Scientist: The site on this target, a FecR domain-containing protein from Pseudomonadota, mixes acidic and basic side chains with a few small hydrophobic ones, spread over strands and loops. How does a nanobody satisfy the charges while covering the greasy spots?

The target sequence is: MLVAAMACVVAQPAMAEIGRIKNVTSGVEVIRDGRAIPARPGLKLEQGDVISTGTSGRVGITLADDSRMAMGPNSRITLDEFEYDRRRQTGRSVTSVNRGSLGVTSGNITRTGRDAMRVRTPTSTLGVRGTTFVVEVAE

The starting nanobody is: DVQLQESGGGLVQAGGSLRLSCAASGSTSGLIIMGWWRQAPGKEREFVARISFNGYAKLADSVKGRFTISIDSAENTLALQMNRLKPEDTAVYYCFAVGDNTYWGQGTQVTVSS

Here is the predicted structure of the unmutated complex.
């Protein structure tokens, strides 16, 4: 009967997925581990992904804690770290804005600790405590 | 342009260790991630490890606990410490770097004999 129990090995933890692309225009690229991945609605995002938008590119992202992020044109972000455990109420999220702009609406991860969600820029690190904010990086 | 030069490959017995290095030169100020892929004879390239210049690392499941990745951001030099090597680790190891573009090295051979 339970050769299906052996199939549980196939269902190895999907520790890689931390969020998804909700909407995306043309002019958006995702780089994972040095290789380009087609950016389309529903694409599962992983820790370490780099997301870049060109001059007309826009993308909306929902993270596993229901945080939402939006990128406008000419932007690049890196999903440095994301860990969220709803059951244990622990979490840590670090996103770098390498250039351009990022809008953030925080989700449930902020309930796990004062500094659970952080956004980095080339010059600073911002702790997320409000519900919605925008980060802009010149150049 | 960014140029990547791998070094440290060679022949080693199973159970041994090697340390690979990858030096980045040229227009390196925009680099954000460096890492390694490998290709065994007759197989497709396989992700090994990567690290951001902020220190966030990822390793493939097949090498976790045995390999360690690090970066010296002052010298733009990536290292891969490979311990408890197995014959299955035999491959050409390619360095990559991500910035405005993705750059690749020429590869360095690692051969693990039983």
């Amino acid at each position: 009967m339970l050769v299906a129990a052996m199939a549980c090995v196939v269902a190895q933890p999907a520790m890689a997925e931390i969020g998804r692309i909700k909407n995306v225009t043309s002019g958006v690229e995702v780089i994972r581990d040095g290789r380009a991945i087609p950016a389309r609605p529903g694409l599962k995002l992983e820790q370490g992904d780099v997301i870049s938008t060109g001059t007309s590119g826009r993308v909306g992202i929902t993270l596993a804690d229901d945080s939402r992020m939006a990128m406008g044109p000419n932007s690049r972000i890196t999903l440095d770290e994301f860990e969220y455990d709803r059951r244990r109420q622990t979490g840590r999220s670090v996103t770098s804005v390498n250039r351009g702009s990022l809008g953030v609406t925080s989700g449930n991860i902020t309930r796990t600790g004062r500094d659970a969600m952080r956004v980095r820029t080339p010059t600073s690190t911002l702790g997320v405590r409000g519900t919605t904010f925008v980060v802009e990086v010149a150049e | 342009d960014v140029q990547l030069q791998e070094s440290g490959g060679g022949l080693v017995q199973a159970g041994g260790s090697l340390r690979l290095s990858c030096a980045a030169s040229g227009s390196t100020s925009g680099l954000i991630i460096m890492g390694w892929w490998r290709q065994a004879p007759g197989k497709e390239r396989e992700f090994v490890a990567r690290i951001s210049f902020n220190g966030y690392a990822k390793l493939a499941d097949s090498v976790k606990g045995r390999f360690t990745i690090s970066i010296d951001s002052a010298e733009n030099t990536l290292a891969l410490q490979m311990n408890r090597l197995k014959p299955e680790d035999t491959a050409v190891y390619y360095c990559f770097a991500v910035g405005d573009n993705t750059y690749w090295g020429q590869g360095t051979q690692v051969t693990v004999s039983s």

Colleague: Every structure and effect here is computed, and none has been confirmed by experiment. Numbering runs sequentially along each chain, without an antibody scheme. At the start, binder R50 and K58 form salt bridges with target D33, which binder W37, F47 and F96 also contact. Binder D100 pairs with target R76, while binder I32 rests on target V50 and N98. Each mutation is compared with the parent, the best design so far.

Scientist: Take T102H, in the binder's CDR3. Does predicted binding go down?

Colleague: Yes, sharply, so the parent stays. Binder T102 sits against target G34, in a loop. With histidine there is no reliable pose from which to read contacts. A glycine lets its neighbors come very close, so a ring may not fit where threonine does.

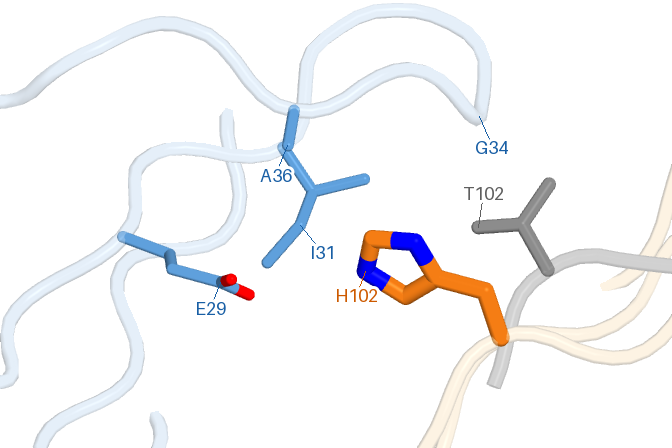
Binder mutation T102H near target E29, I31, G34 and A36, with the old side chain in gray, the new one in orange and target residues in blue. The close-ups each come from a single predicted structure, whose polar contacts are dashed; the discussion ignores those that don't recur across predictions.

Scientist: Claim: Y56I, in CDR2, and the parent are predicted to bind about equally. True or false?

Colleague: False; the variant is predicted to bind far worse. Binder Y56 lies across target D80 and E81, whereas the isoleucine variant yields no trustworthy complex. Tyrosine offers a flat face and a polar tip, which plausibly suit an acidic stretch of strand better than a branched hydrocarbon does.

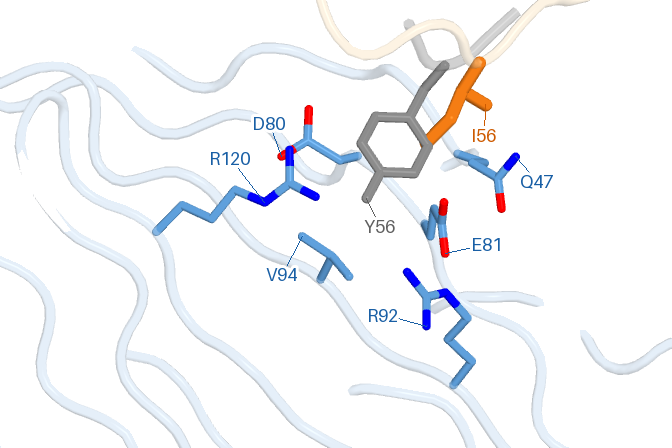
Binder mutation Y56I, with target Q47, D80, E81, R92, V94 and R120.

Scientist: Is F53Y, also in CDR2, tolerated without loss of predicted affinity?

Colleague: Yes, and predicted affinity even improves, so this becomes the parent. Neither phenylalanine nor tyrosine keeps a consistent contact with the target. The added hydroxyl makes the ring more polar, but the contacts do not explain the gain.

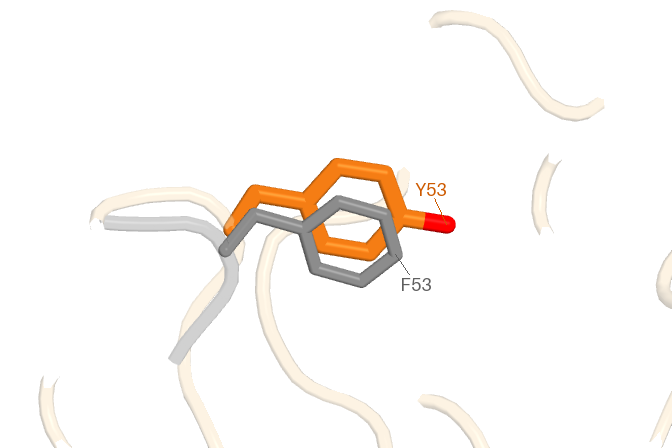
Binder mutation F53Y, with no target residue near enough to be drawn.

Scientist: Does T102I leave the modelled affinity intact?

Colleague: No, it drops steeply, and threonine stays. Isoleucine keeps the contact with target G34 and reaches target I31 and R35 too, but binder D100 loses the salt bridges it makes in this parent with target R76 and R99. The extra bulk may displace CDR3, trading charge pairs for packing. Both replacements tried here are larger than threonine, which suggests limited room.

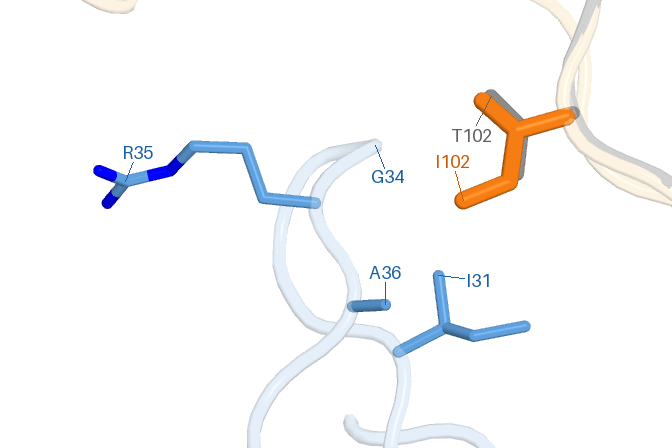
Binder mutation T102I, with target I31, G34, R35 and A36.

Scientist: Would F96Y, at the base of CDR3, be expected to compromise the binder's hold?

Colleague: Yes, the predicted hold weakens, so the parent is unchanged. Both rings press against target D33 and G34, so the contacts show no obvious cause. Perhaps the hydroxyl gives up water without finding a good hydrogen-bond partner.

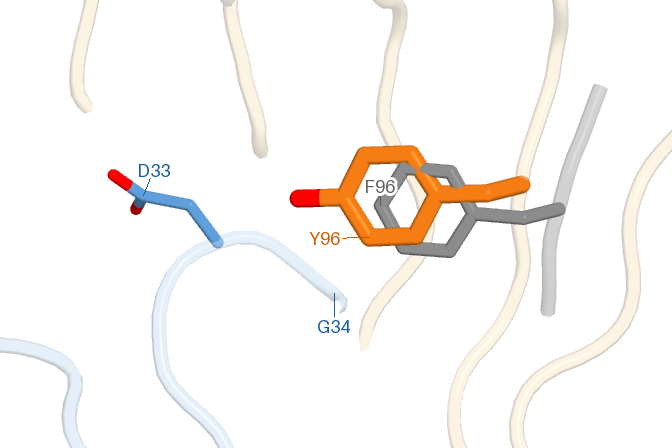
Binder mutation F96Y, with target D33 and G34.

Scientist: Is I33M, in the binder's CDR1, predicted to be an improvement on the parent?

Colleague: Yes, a large one, and it joins F53Y in the new parent. Isoleucine only grazes target G48, V50 and T78, and methionine does the same, so no new contact accounts for the gain. One possibility is that the flexible, unbranched chain settles more comfortably against this patch of small, uncharged residues.

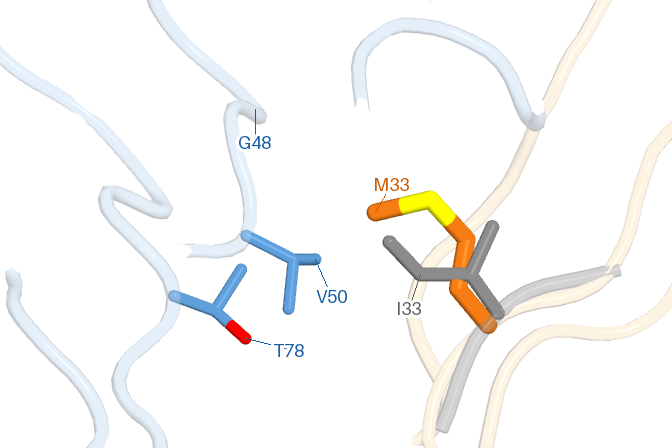
Binder mutation I33M, with target G48, V50 and T78.

Scientist: After N54Q, in CDR2, does predicted binding fall?

Colleague: No, it stays about level, and asparagine is kept. Binder N54 hydrogen-bonds to target S96. Glutamine carries the same amide one carbon farther out and merely brushes target S96 and R120. That hydrogen bond seems to be dispensable.

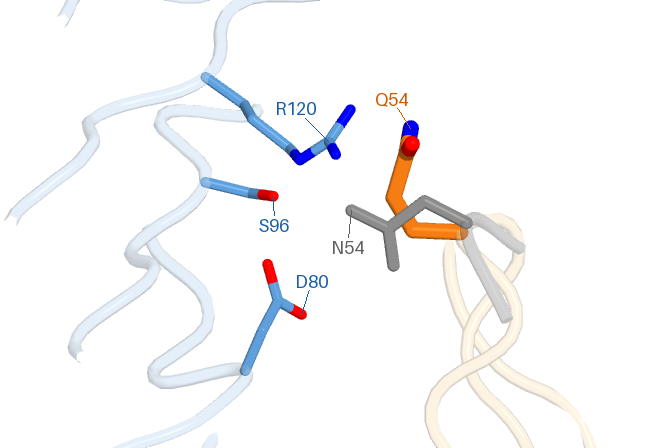
Binder mutation N54Q, with target D80, S96 and R120.

Scientist: Suppose I say that N54Y and the parent have about the same predicted affinity. True or false?

Colleague: True, so the parent again stands. Tyrosine gives up the hydrogen bond to target S96 and leans on target R120. Aromatic rings often sit well against arginine, but here that brings no net benefit. With three side chains faring alike, the position looks permissive.

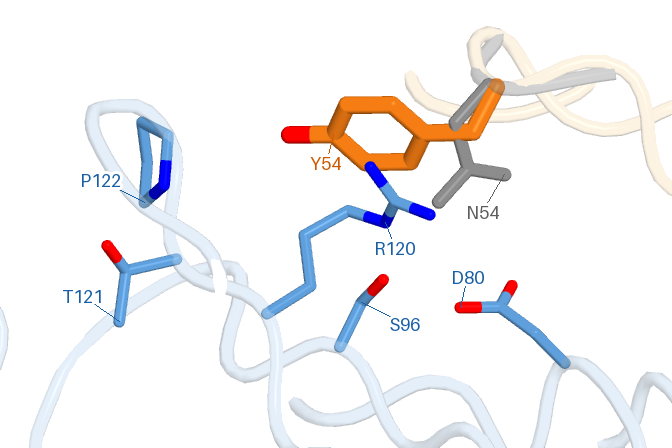
Binder mutation N54Y, with target D80, S96, R120, T121 and P122.

Scientist: Now that the parent carries M33, is F96Y tolerated in the predictions?

Colleague: No, predicted affinity is lost, as in the earlier round, and phenylalanine stays. Tyrosine again meets the same target residues, D33 and G34. Seeing the penalty in both backgrounds suggests that it belongs to the hydroxyl itself.

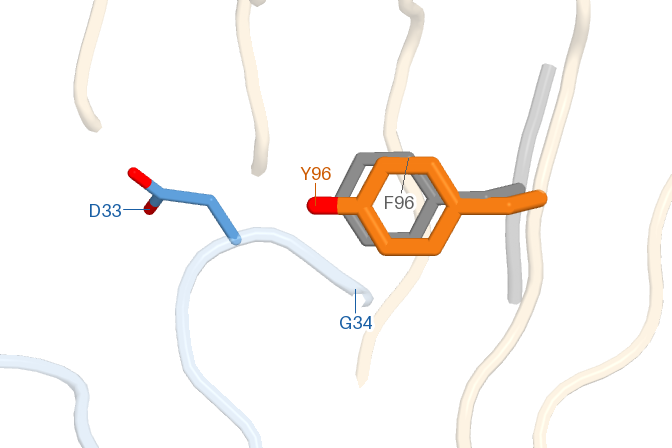
Binder mutation F96Y in the M33 background, with target D33 and G34.

Scientist: Does computed affinity remain intact with V98N, in the binder's CDR3?

Colleague: No, it drops, and the mutation is set aside. Binder V98 makes a hydrophobic contact with target I31, while asparagine only skims target I31 and V50. Those side chains offer an amide nothing to hydrogen-bond with, which probably makes it a poor exchange for valine.

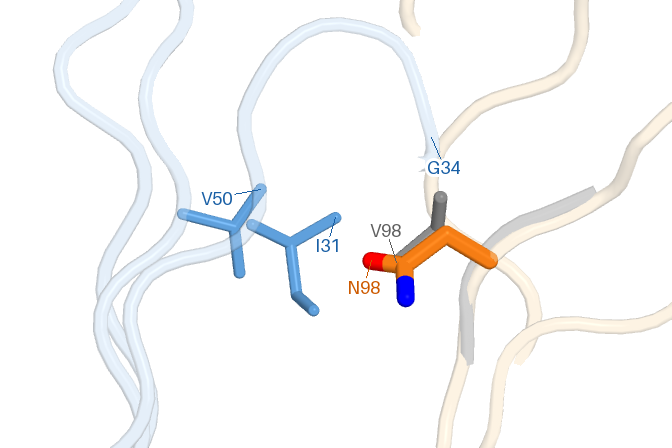
Binder mutation V98N, with target I31, G34 and V50.

Scientist: Is S52D, in CDR2, likely to loosen the modelled grip on the target?

Colleague: Yes, severely, so serine remains. Binder S52 makes only glancing contact with target D80. Aspartate puts a second negative charge beside that carboxylate, and repulsion is the likely cost. Even a position that hardly touches the target can be sensitive to charge.

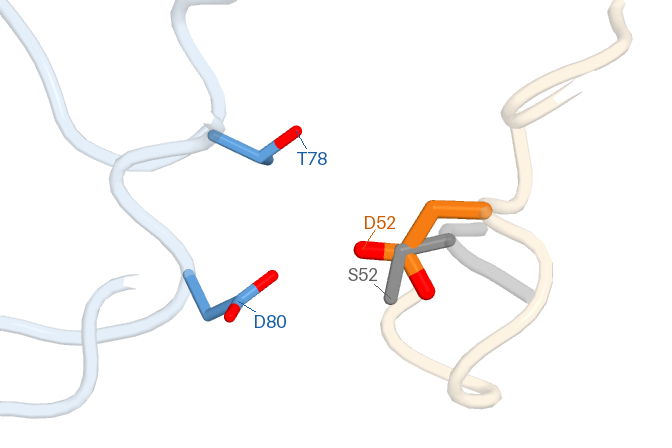
Binder mutation S52D, with target T78 and D80.

Scientist: Would the predictions count the binder's M33S as an improvement?

Colleague: No, it is a big step backward, and methionine is retained. Its light contacts with target G48, V50 and T78 vanish with serine. Binder Y56 gains a hydrogen bond to target E81, evidently without making up the difference. Taken with isoleucine, this suggests that the position benefits from both nonpolar bulk and a long, adaptable shape.

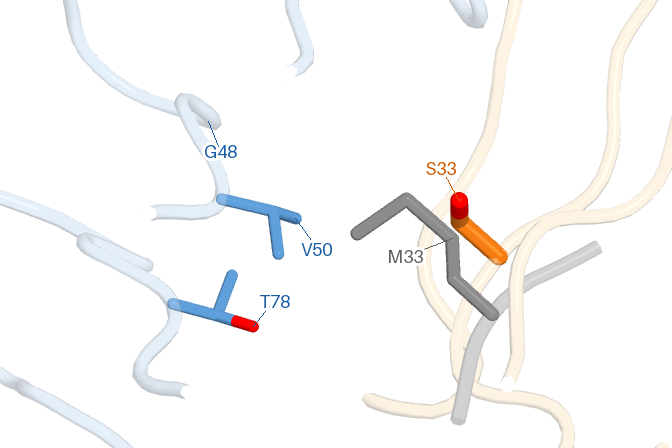
Binder mutation M33S, with target G48, V50 and T78.

Scientist: With K58Y, in CDR2, does predicted binding decline?

Colleague: Yes, heavily, so lysine stays. Binder K58 lies against target D33 and forms a salt bridge with it. Tyrosine does neither and just grazes target A14. Binder W37 picks up packing against target D33, but that apparently cannot replace a complementary charge.

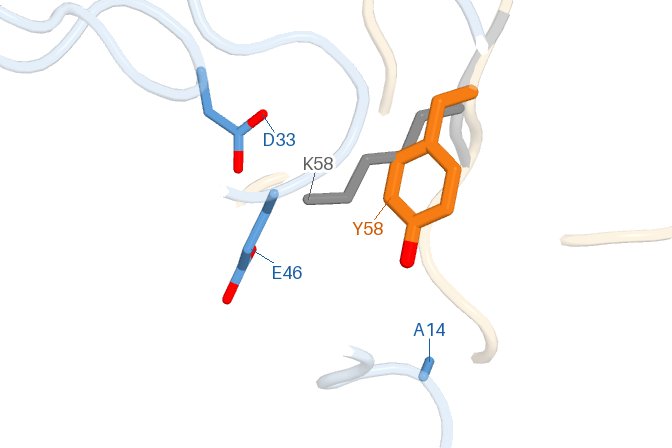
Binder mutation K58Y, with target A14, D33 and E46.

Scientist: True or false: F96L roughly matches the parent in predicted binding?

Colleague: False; it is predicted to bind far worse, and the parent holds. Phenylalanine covers target D33 and G34, but leucine gives no dependable pose, so its contacts are unknown. Since tyrosine costs less than leucine, I infer that the flat ring matters, and that it works best without a hydroxyl.

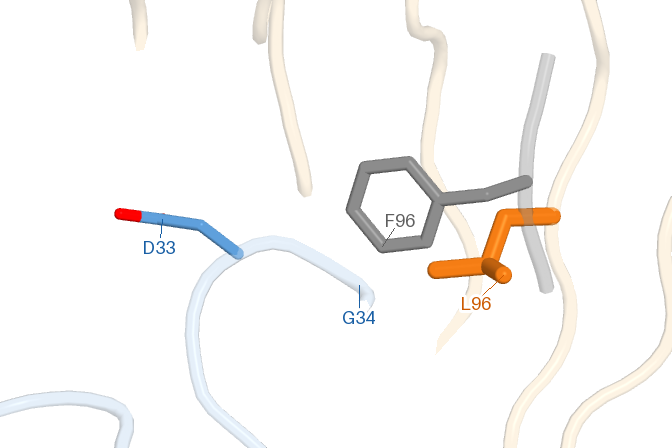
Binder mutation F96L, with target D33 and G34.

Scientist: Can the binder take G99Y, in CDR3, without losing predicted affinity?

Colleague: No, predicted affinity falls, and glycine is kept. The backbone hydrogen bond from this position to target R76 survives. Binder D100 gains one to target R76 as well, and binder Y56 gains one to target E81. However, binder I32 leaves target V50, binder V98 leaves target I31, and binder N54 loses its bond to target S96. A bulky residue may reshape the loop and shift the binder off its hydrophobic contacts.

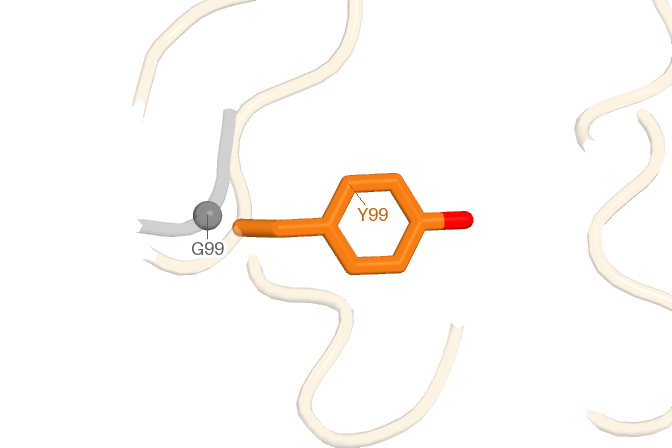
Binder mutation G99Y, with no target residue close enough to be shown.

Scientist: Which design comes out best overall?

Colleague: The one carrying I33M/F53Y. It is predicted to bind far better than the starting nanobody, and its interface is modelled with confidence.

Its sequence is: DVQLQESGGGLVQAGGSLRLSCAASGSTSGLIMMGWWRQAPGKEREFVARISYNGYAKLADSVKGRFTISIDSAENTLALQMNRLKPEDTAVYYCFAVGDNTYWGQGTQVTVSS

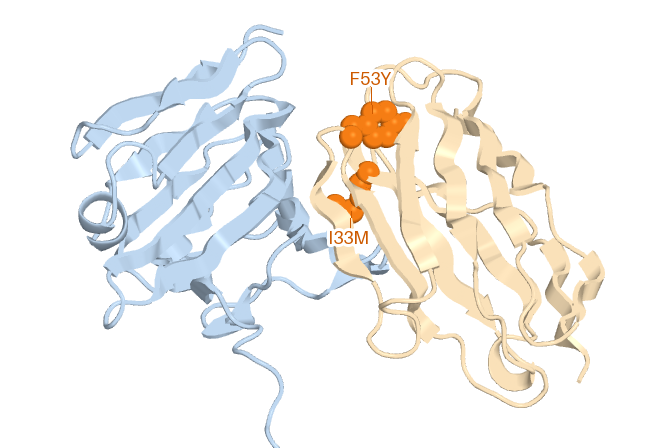
The whole final complex, with the target in pale blue, the binder in pale orange and the side chains changed by I33M/F53Y as orange spheres.

Scientist: So what does this target want from a binder?

Colleague: The predictions favor surrounding the target's D33–G34 loop with positive charge and aromatic surface. Binder R50 and K58 supply the charge, and binder W37, F47 and F96 the rings, though only K58 and F96 among them are tested by mutation. Close by, a small threonine suits binder position 102. Binder D100 pairs with target R76 and R99, next to a glycine at binder position 99.

For the uncharged patch, they favor nonpolar side chains: binder V98 on target I31, binder I32 on target V50, and methionine at binder position 33. Tyrosine is preferred at binder 56, over target D80 and E81, and also at binder 53, for unclear reasons. Binder 54 appears to leave some freedom.

They disfavor an acid beside target D80, removing the lysine beside target D33, small polar residues at binder 33 or 98, tyrosine or leucine at binder 96, and added bulk at binder 99 or 102. In these models, a new contact is a poor bargain when it costs established salt bridges or hydrophobic packing.